Peptidase M61 N-terminal domain-containing protein, from the Telluria group, presents a site made of strands and loops in which greasy side chains lie among polar and charged ones. The chemical problem is to cover the former without stranding the latter. Every structure and binding outcome here was computed, and none was measured.

Target: MQVSYQVELDPVQLELRVQLHISGLTPRETTLLAPALAQGDYDFEQFCRAVGDVRAFDPATDKGIEMHRHGWSCYTVQQRSDKLGVSYLLSAQMQGAGGPARIAAAGCYLRLAPHAGPCRVLYAMPRGWAVRHPAGARALGKNYWEYANYEQLLATPVSFEEERHALLAHVAD

Starting minibinder, the first parent sequence: RRRRLTRGERRLVRRFLRQFIRRGYIDEDDYQSDDEMYDTADEYGVDPDAVIDFYAPFDPDYNDD

Here is the predicted structure of the unmutated complex.
């Protein structure tokens, strides 16, 4: 089973655009859960207030698949393929008043239950932004990381940081 | 070092880049050659090899080139 996310920053709309691609599924029901650290309601509520436009699709054909939402935090999909795509938008908040502009990517990952294996994330952003990623995670390439499991992914403090903030402050002579 | 991309690899990189046309970040003419694809991907912080690895498992025609 392979679980891969693409997380794209849109700093104009203040949104994260997330695509989740899964392969190696048994063609049956798939369950996705809103992220939660230690199963606390706080993280579920933050995700659920920020998330929009959650859609399932066949990643090979882009054909839409019916998705059912259950309460705050659970989505189910009846897929006919060993592959599934899920896309969604998250409202983002700009941080760093008085310092560099920053947008957190933490807590933006729907969980594939009951997957316990590796996850991969590709981070994309427009010009003028960079990914701030801590040391110690496995880099597969530029802005492309592999995590041993979902818990490591969720615990890794990744953010997008505006590159020009320090230079812009000095340009205003 | 920039390696030559196969037809299948170029298709996967274009699939990634096409999402930015709809948002006005790039023009569809900005990724017609391998060099343009590398330059454009680099401006969005991604490497074509990472894009290929992300999309290849989900493209049934990837190895047809």
């Amino acid at each position: 089973m392979q679980v891969s996310y693409q997380v794209e920053l849109d700093p104009v709309q203040l949104e994260l655009r997330v695509q989740l691609h899964i392969s190696g599924l048994t063609p049956r029901e798939t369950t996705l859960l809103a992220p939660a650290l230690a199963q606390g309601d706080y993280d579920f509520e933050q995700f659920c207030r920020a998330v929009g436009d959650v859609r399932a699709f066949d990643p090979a054909t882009d054909k839409g698949i019916e998705m059912h939402r259950h309460g705050w935090s659970c989505y189910t999909v009846q897929q006919r393929s060993d592959k599934l795509g899920v896309s969604y938008l998250l409202s983002a908040q700009m941080q760093g008043a008085g310092g560099p502009a920053r947008i957190a990517a933490a807590g933006c990952y729907l969980r594939l239950a009951p997957h316990a294996g590796p996850c991969r994330v590709l981070y994309a952003m427009p010009r003028g932004w960079a990914v701030r990623h801590p040391a110690g995670a496995r880099a597969l390439g530029k802005n492309y990381w592999e995590y041993a499991n979902y818990e490591q992914l969720l615990a890794t403090p990744v953010s997008f940081e505006e590159e020009r903030h320090a230079l812009l402050a000095h340009v205003a002579d | 070092r920039r390696r030559r991309l196969t037809r299948g690899e170029r298709r996967l990189v274009r699939r990634f880049l096409r999402q930015f046309i709809r948002r006005g970040y790039i023009d569809e003419d900005d990724y017609q050659s391998d060099d343009e694809m590398y330059d454009t991907a680099d401006e969005y912080g991604v490497d074509p090899d990472a894009v290929i690895d992300f999309y290849a498992p989900f493209d049934p025609d990837y190895n047809d080139d």

## Step 1: positions 42 and 55

D42S/Y55N changed a helix 2 aspartate salt-bridged to target K142 and a helix 3 tyrosine that hydrogen-bonded to target Q6 and rested on H21. The pair was predicted to be severely damaging. No reliable complex emerged, perhaps because both a charge and a ring were lost.

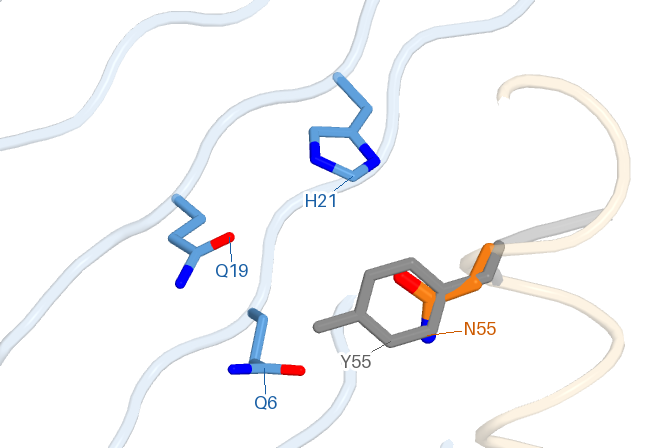
Y55N beside target Q6, Q19 and H21, with the old side chain gray, the new one orange and the target blue. These views use one predicted model apiece and draw its polar contacts as dashes; the discussion ignores those that don't recur across predictions.

## Step 2: positions 42 and 54

D42L/F54M replaced that aspartate and a helix 3 ring lying across target S4, Y5, Q6, H21 and L122. Predicted affinity was lower. L42 found no steady partner, while M54 left target H21 and reached Y144. Flexible methionine may cover this patch less well, though the lost salt bridge could equally matter.

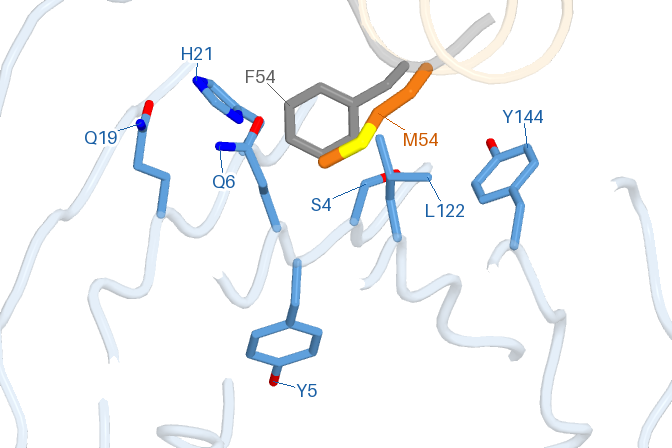
F54M among target S4, Y5, Q6, H21, L122 and Y144.

## Step 3: positions 50 and 57

In helix 3, A50I/P57Q altered an alanine against target Y144 and a proline grazing target Q2 and K83. The variant was expected to be a much weaker binder. Its placement was uncertain; isoleucine may have been too bulky.

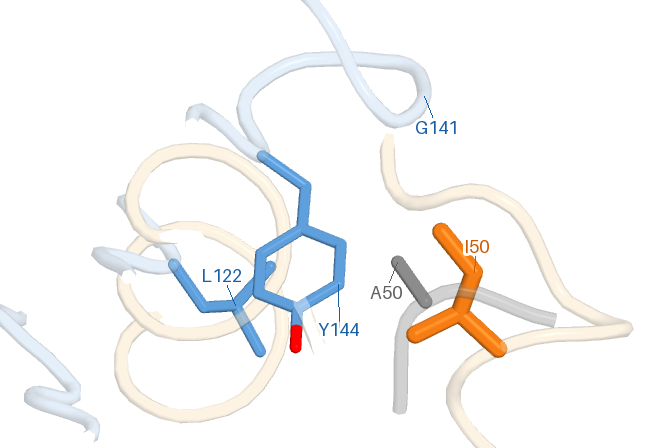
A50I laid onto the parent's pose, near target L122, G141 and Y144.

## Step 4: positions 23 and 43

R23V/E43D shortened a helix 1 arginine, paired with target E8 and pressed against like-charged R17, and a helix 2 glutamate paired with target R127. The modelled interface deteriorated. D43 kept its salt bridge and added a backbone hydrogen bond, whereas V23 only brushed target D10 and R17, making the lost arginine the likelier cause.

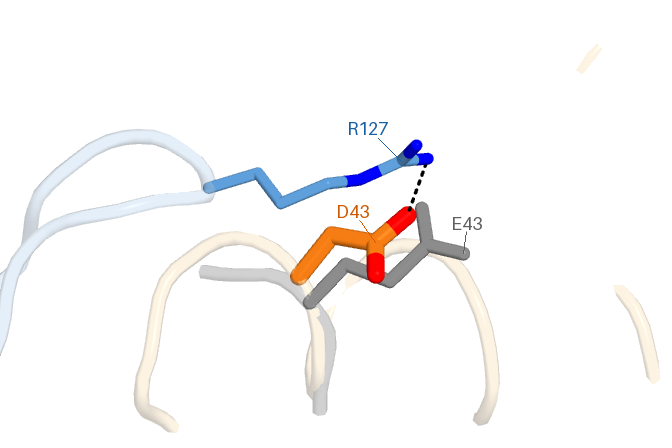
E43D beside target R127.

## Step 5: positions 20, 23 and 43

F20P/R23Y/E43D changed those same partners of target E8 and R127, plus a helix 1 ring resting on target E8. This was predicted to be highly damaging. No dependable pose remained, and proline, lacking a backbone NH, could have disrupted the helix.

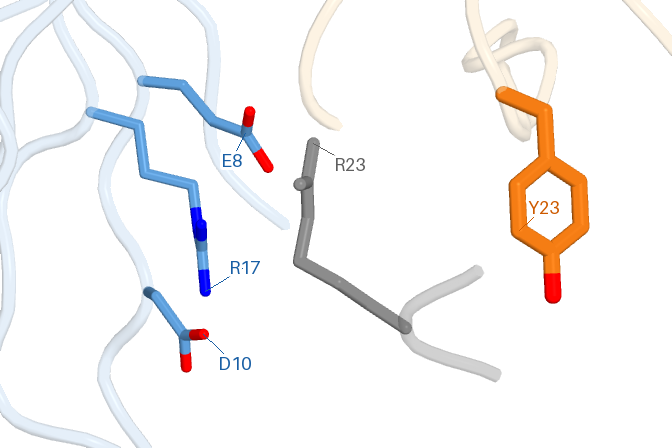
R23Y laid onto the parent's pose, near target E8, D10 and R17.

## Step 6: positions 16 and 25

F16Y/Y25V altered a helix 1 ring against target Q6 and A124 and a loop tyrosine hydrogen-bonded to target D10. Predicted affinity was far lower. The binder could not be placed reliably; burying the new hydroxyl at 16 may have been costly.

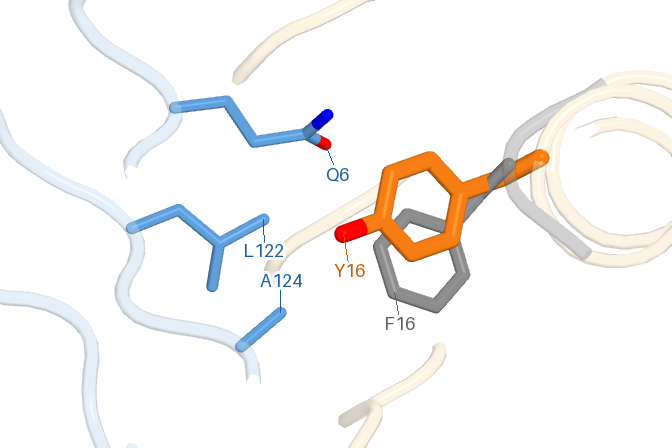
F16Y laid onto the parent's pose, near target Q6, L122 and A124.

## Step 7: positions 20, 43 and 58

F20E/E43H/F58Y changed the neighbours of target E8 and R127, and a helix 3 ring touching target H21, I22, S23, P59 and K83. A much weaker binder was expected. The complex was unresolved, but an acid placed beside target E8 would plausibly be repelled.

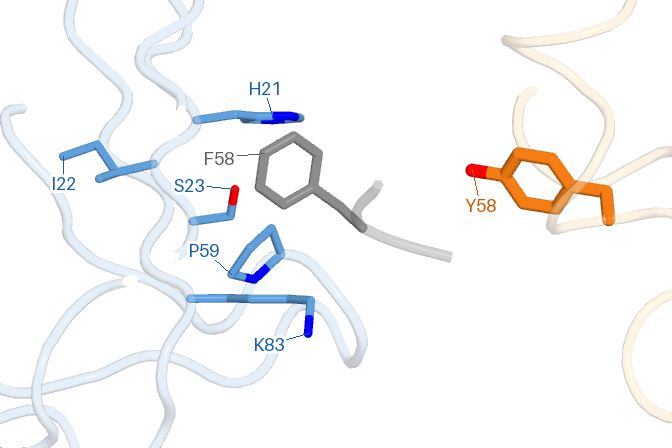
F58Y laid onto the parent's pose, near target H21, I22, S23, P59 and K83.

## Step 8: positions 25 and 44

Y25V/Y44L replaced the partner of target D10 and a helix 2 tyrosine that lay on target M125 and P126, backbone-bonded to M125. The swaps were predicted to be very damaging. No trustworthy pose resulted. Leucine retains the backbone groups, but might position them differently.

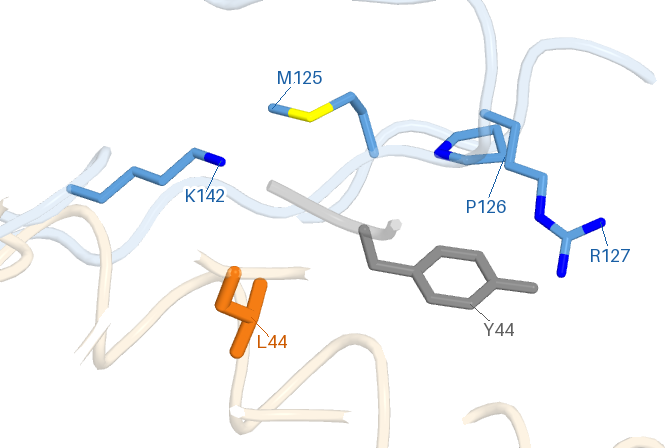
Y44L laid onto the parent's pose, near target M125, P126, R127 and K142.

## Step 9: positions 25, 53 and 58

Y25F/D53Y/F58Y revisited the partners of target D10 and the H21 patch, and replaced a helix 3 aspartate bonded to target R120 and Y144. Predicted affinity fell steeply. Docking was uncertain, possibly because tyrosine cannot supply the charge that paired with target R120.

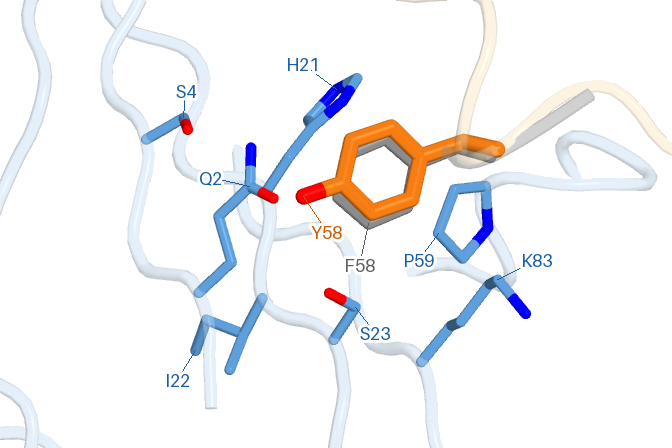
F58Y near target Q2, S4, H21, I22, S23, P59 and K83.

## Step 10: positions 25, 27 and 62

Y25L/D27S/Y62F changed three loop residues, of which only Y25 had a steady target partner, D10. The modelled interface improved, and this became the parent sequence. None of the new residues held the target, and binder F16 and Y44 lost their packing on target A124 and P126, respectively. The contacts did not explain the gain, but the bond to target D10 was evidently dispensable here.

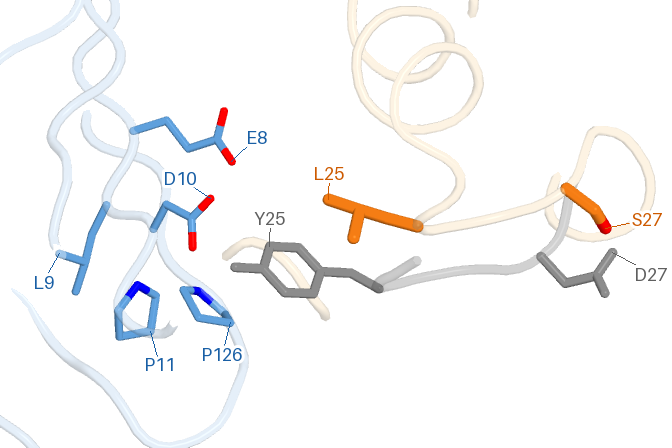
Y25L/D27S near target E8, L9, D10, P11 and P126.

## Step 11: positions 44 and 50

Y44I/A50V put β-branched residues at the backbone link to target M125 and the contact with target Y144. Against the new parent sequence, predicted affinity was much lower. No convincing complex formed; such branching suits helices poorly and may have disturbed either position.

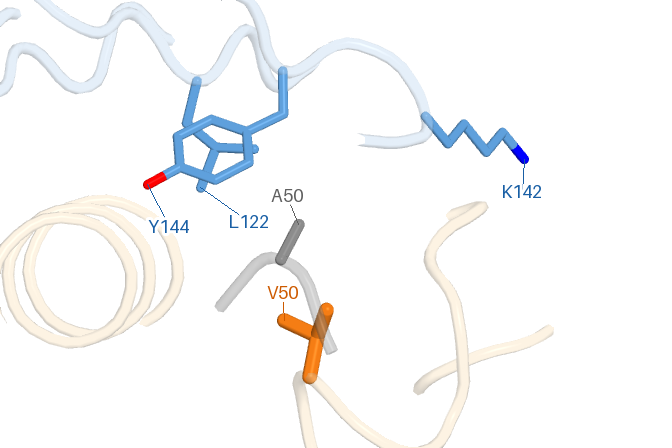
A50V laid onto the parent's pose, near target L122, K142 and Y144.

## Step 12: positions 44 and 45

Y44F/G45D altered that link to target M125 and the following loop glycine, whose backbone bonded to target N143. The pair was predicted to be severely damaging. The pose was indeterminate. The turn may need backbone angles that favor glycine, or the tyrosine's hydroxyl may matter.

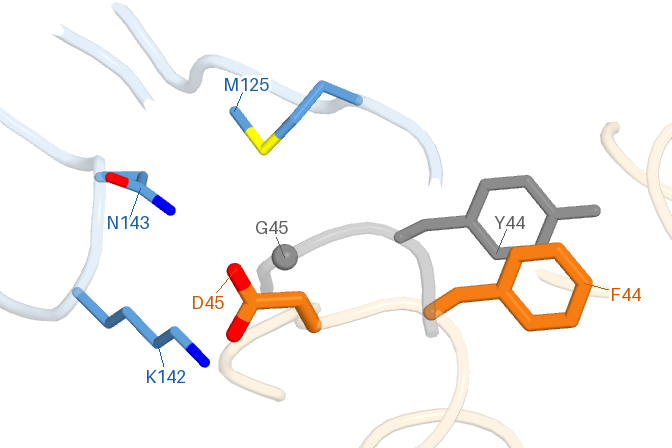
G45D/Y44F laid onto the parent's pose, near target M125, K142 and N143.

## Step 13: positions 19 and 58

Q19V/F58Y changed a helix 1 glutamine hydrogen-bonded to target Q6 and Q19, and the ring on the target's H21 patch. The modelled interface deteriorated sharply. Y58 kept its packing and added a hydrogen bond to the backbone of target H21, while V19 merely skimmed target E8. Losing the glutamine's bonds seemed the likelier cause.

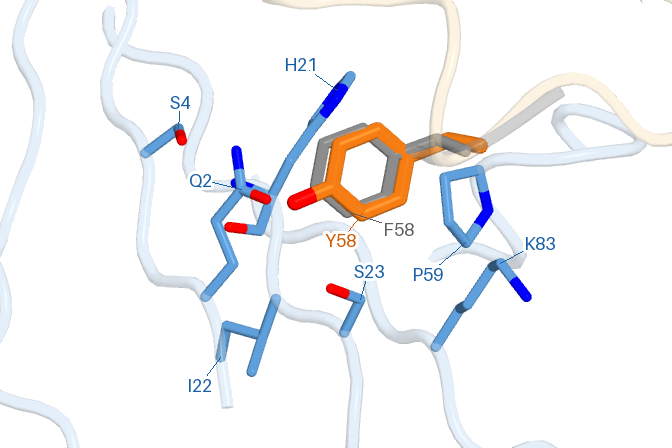
F58Y among target Q2, S4, H21, I22, S23, P59 and K83.

## Step 14: positions 47 and 58

D47Y/F58Y combined the same ring swap with replacement of a loop aspartate that scarcely reached target K142. This was predicted to be tolerated, with no clear gain, so the parent sequence stayed. Y47 leaned on target K142, and Y58 again bonded to target H21. Tyrosine thus appeared acceptable at 58, strengthening the suspicion against Q19V.

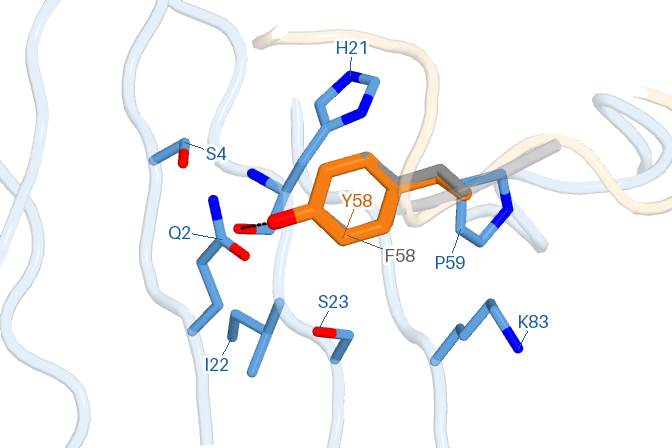
F58Y with target Q2, S4, H21, I22, S23, P59 and K83 around it.

## Step 15: positions 43, 44 and 50

E43G/Y44G/A50L changed residues backbone-bonded to target R127 and M125, plus the alanine against target Y144. The result was expected to be a far weaker binder. It had no reliable pose. Consecutive glycines could fray helix 2, and leucine could crowd the target.

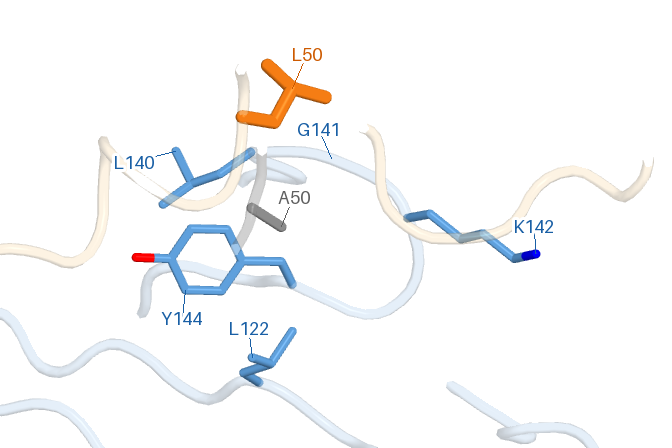
A50L laid onto the parent's pose, near target L122, L140, G141, K142 and Y144.

## Step 16: positions 54, 55 and 58

F54V/Y55L/F58S replaced the helix 3 rings surrounding target H21. Predicted affinity dropped greatly. V54 lost target Y5 and H21 while reaching Y144, L55 lost the bond to target Q6, and S58 retained only target P59. Smaller side chains probably left the strands poorly covered.

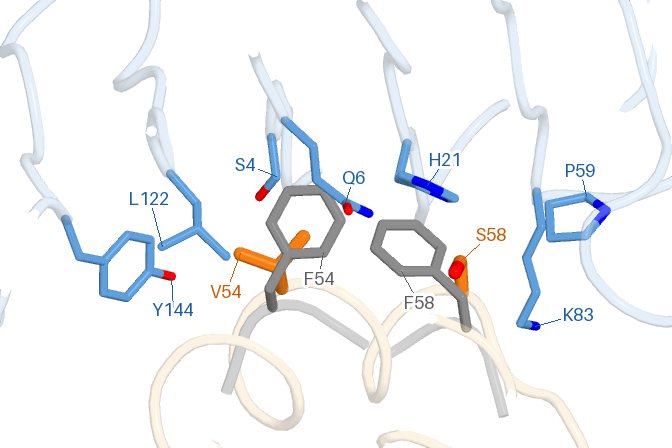
F54V/F58S near target S4, Q6, H21, P59, K83, L122 and Y144.

## Step 17: positions 46, 53 and 54

V46K/D53E/F54S altered a loop valine on target L122 and A124, the partner of target R120, and the ring spanning target S4 to L122. The combination was predicted to be highly damaging. No credible complex remained, plausibly because polar groups replaced the greasy cover over target L122.

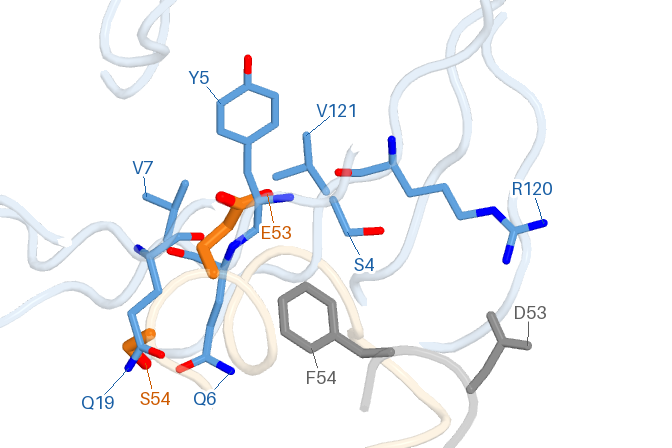
F54S/D53E laid onto the parent's pose, near target S4, Y5, Q6, V7, Q19, R120 and V121.

## Step 18: positions 23, 43 and 50

R23K/E43Q/A50Q changed the arginine then paired with target E8 and D10, the backbone partner of target R127, and the alanine on target Y144. The modelled interface deteriorated badly. K23 and Q43 kept those bonds, and Q50 added target G141 and K142, but binder F58 lost target P59 and K83. The longer residue at 50 may have shifted helix 3.

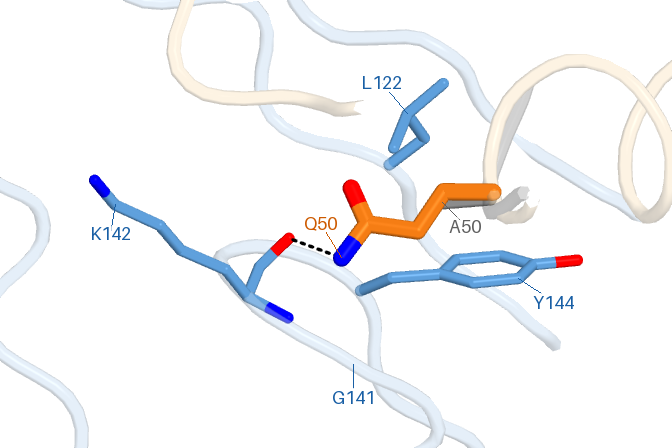
A50Q among target L122, G141, K142 and Y144.

## Step 19: positions 33 and 41

S33T/A41V enlarged a loop residue and a helix 2 residue, neither in steady contact with the target. The pair was predicted to be advantageous and was carried forward. Neither new side chain held the target, but binder G45 gained a backbone bond to target M125 and binder F16 regained target A124, while binder V46 and P60 lost contacts. A subtle change in the binder's own packing might be responsible.

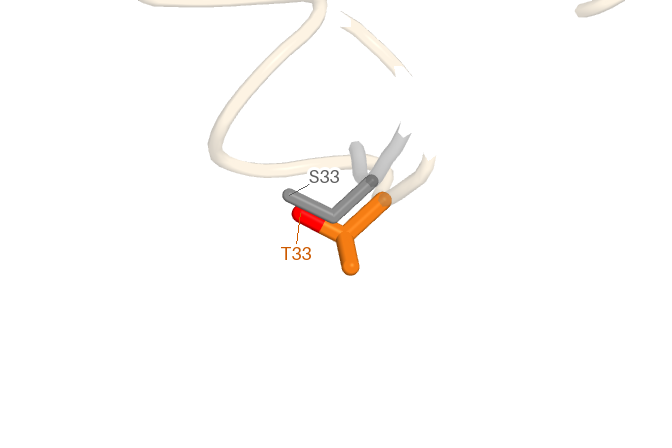
S33T, with no target residue close enough to be drawn.

## The resulting design

The best design carried Y25L/D27S/S33T/A41V/Y62F. It had a confidently modelled interface and was expected to be a much stronger binder than the start.

Final sequence: RRRRLTRGERRLVRRFLRQFIRRGLISEDDYQTDDEMYDTVDEYGVDPDAVIDFYAPFDPDFNDD

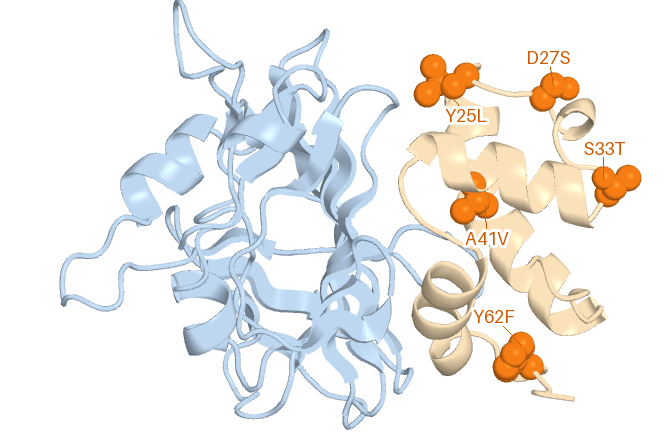
The final complex, with the target pale blue, the binder pale orange and side chains differing from the start as orange spheres.

## What this target wants

Because swaps always came together, individual assignments remain inferences. The predictions favored aromatic cover over the strands around target H21: binder F54, Y55, and phenylalanine or tyrosine at 58. Alongside these, they favored F16 on target Q6 and A124, greasy V46 on target L122, and a small alanine at 50 against target Y144.

Among polar contacts, they favored binder Q19 bonding to target Q6 and Q19, R23 facing target E8, and acids at 42, 43 and 53 facing target K142, R127 and R120, respectively. Binder Y44 and G45 supplied backbone bonds to the target's loops, and every variant replacing either fared far worse.

The predictions argued against shrinking the helix 3 rings, enlarging position 50, putting proline or an acid at 20, or removing those charge pairs. They favored keeping this core intact and varying residues at or beyond its edge.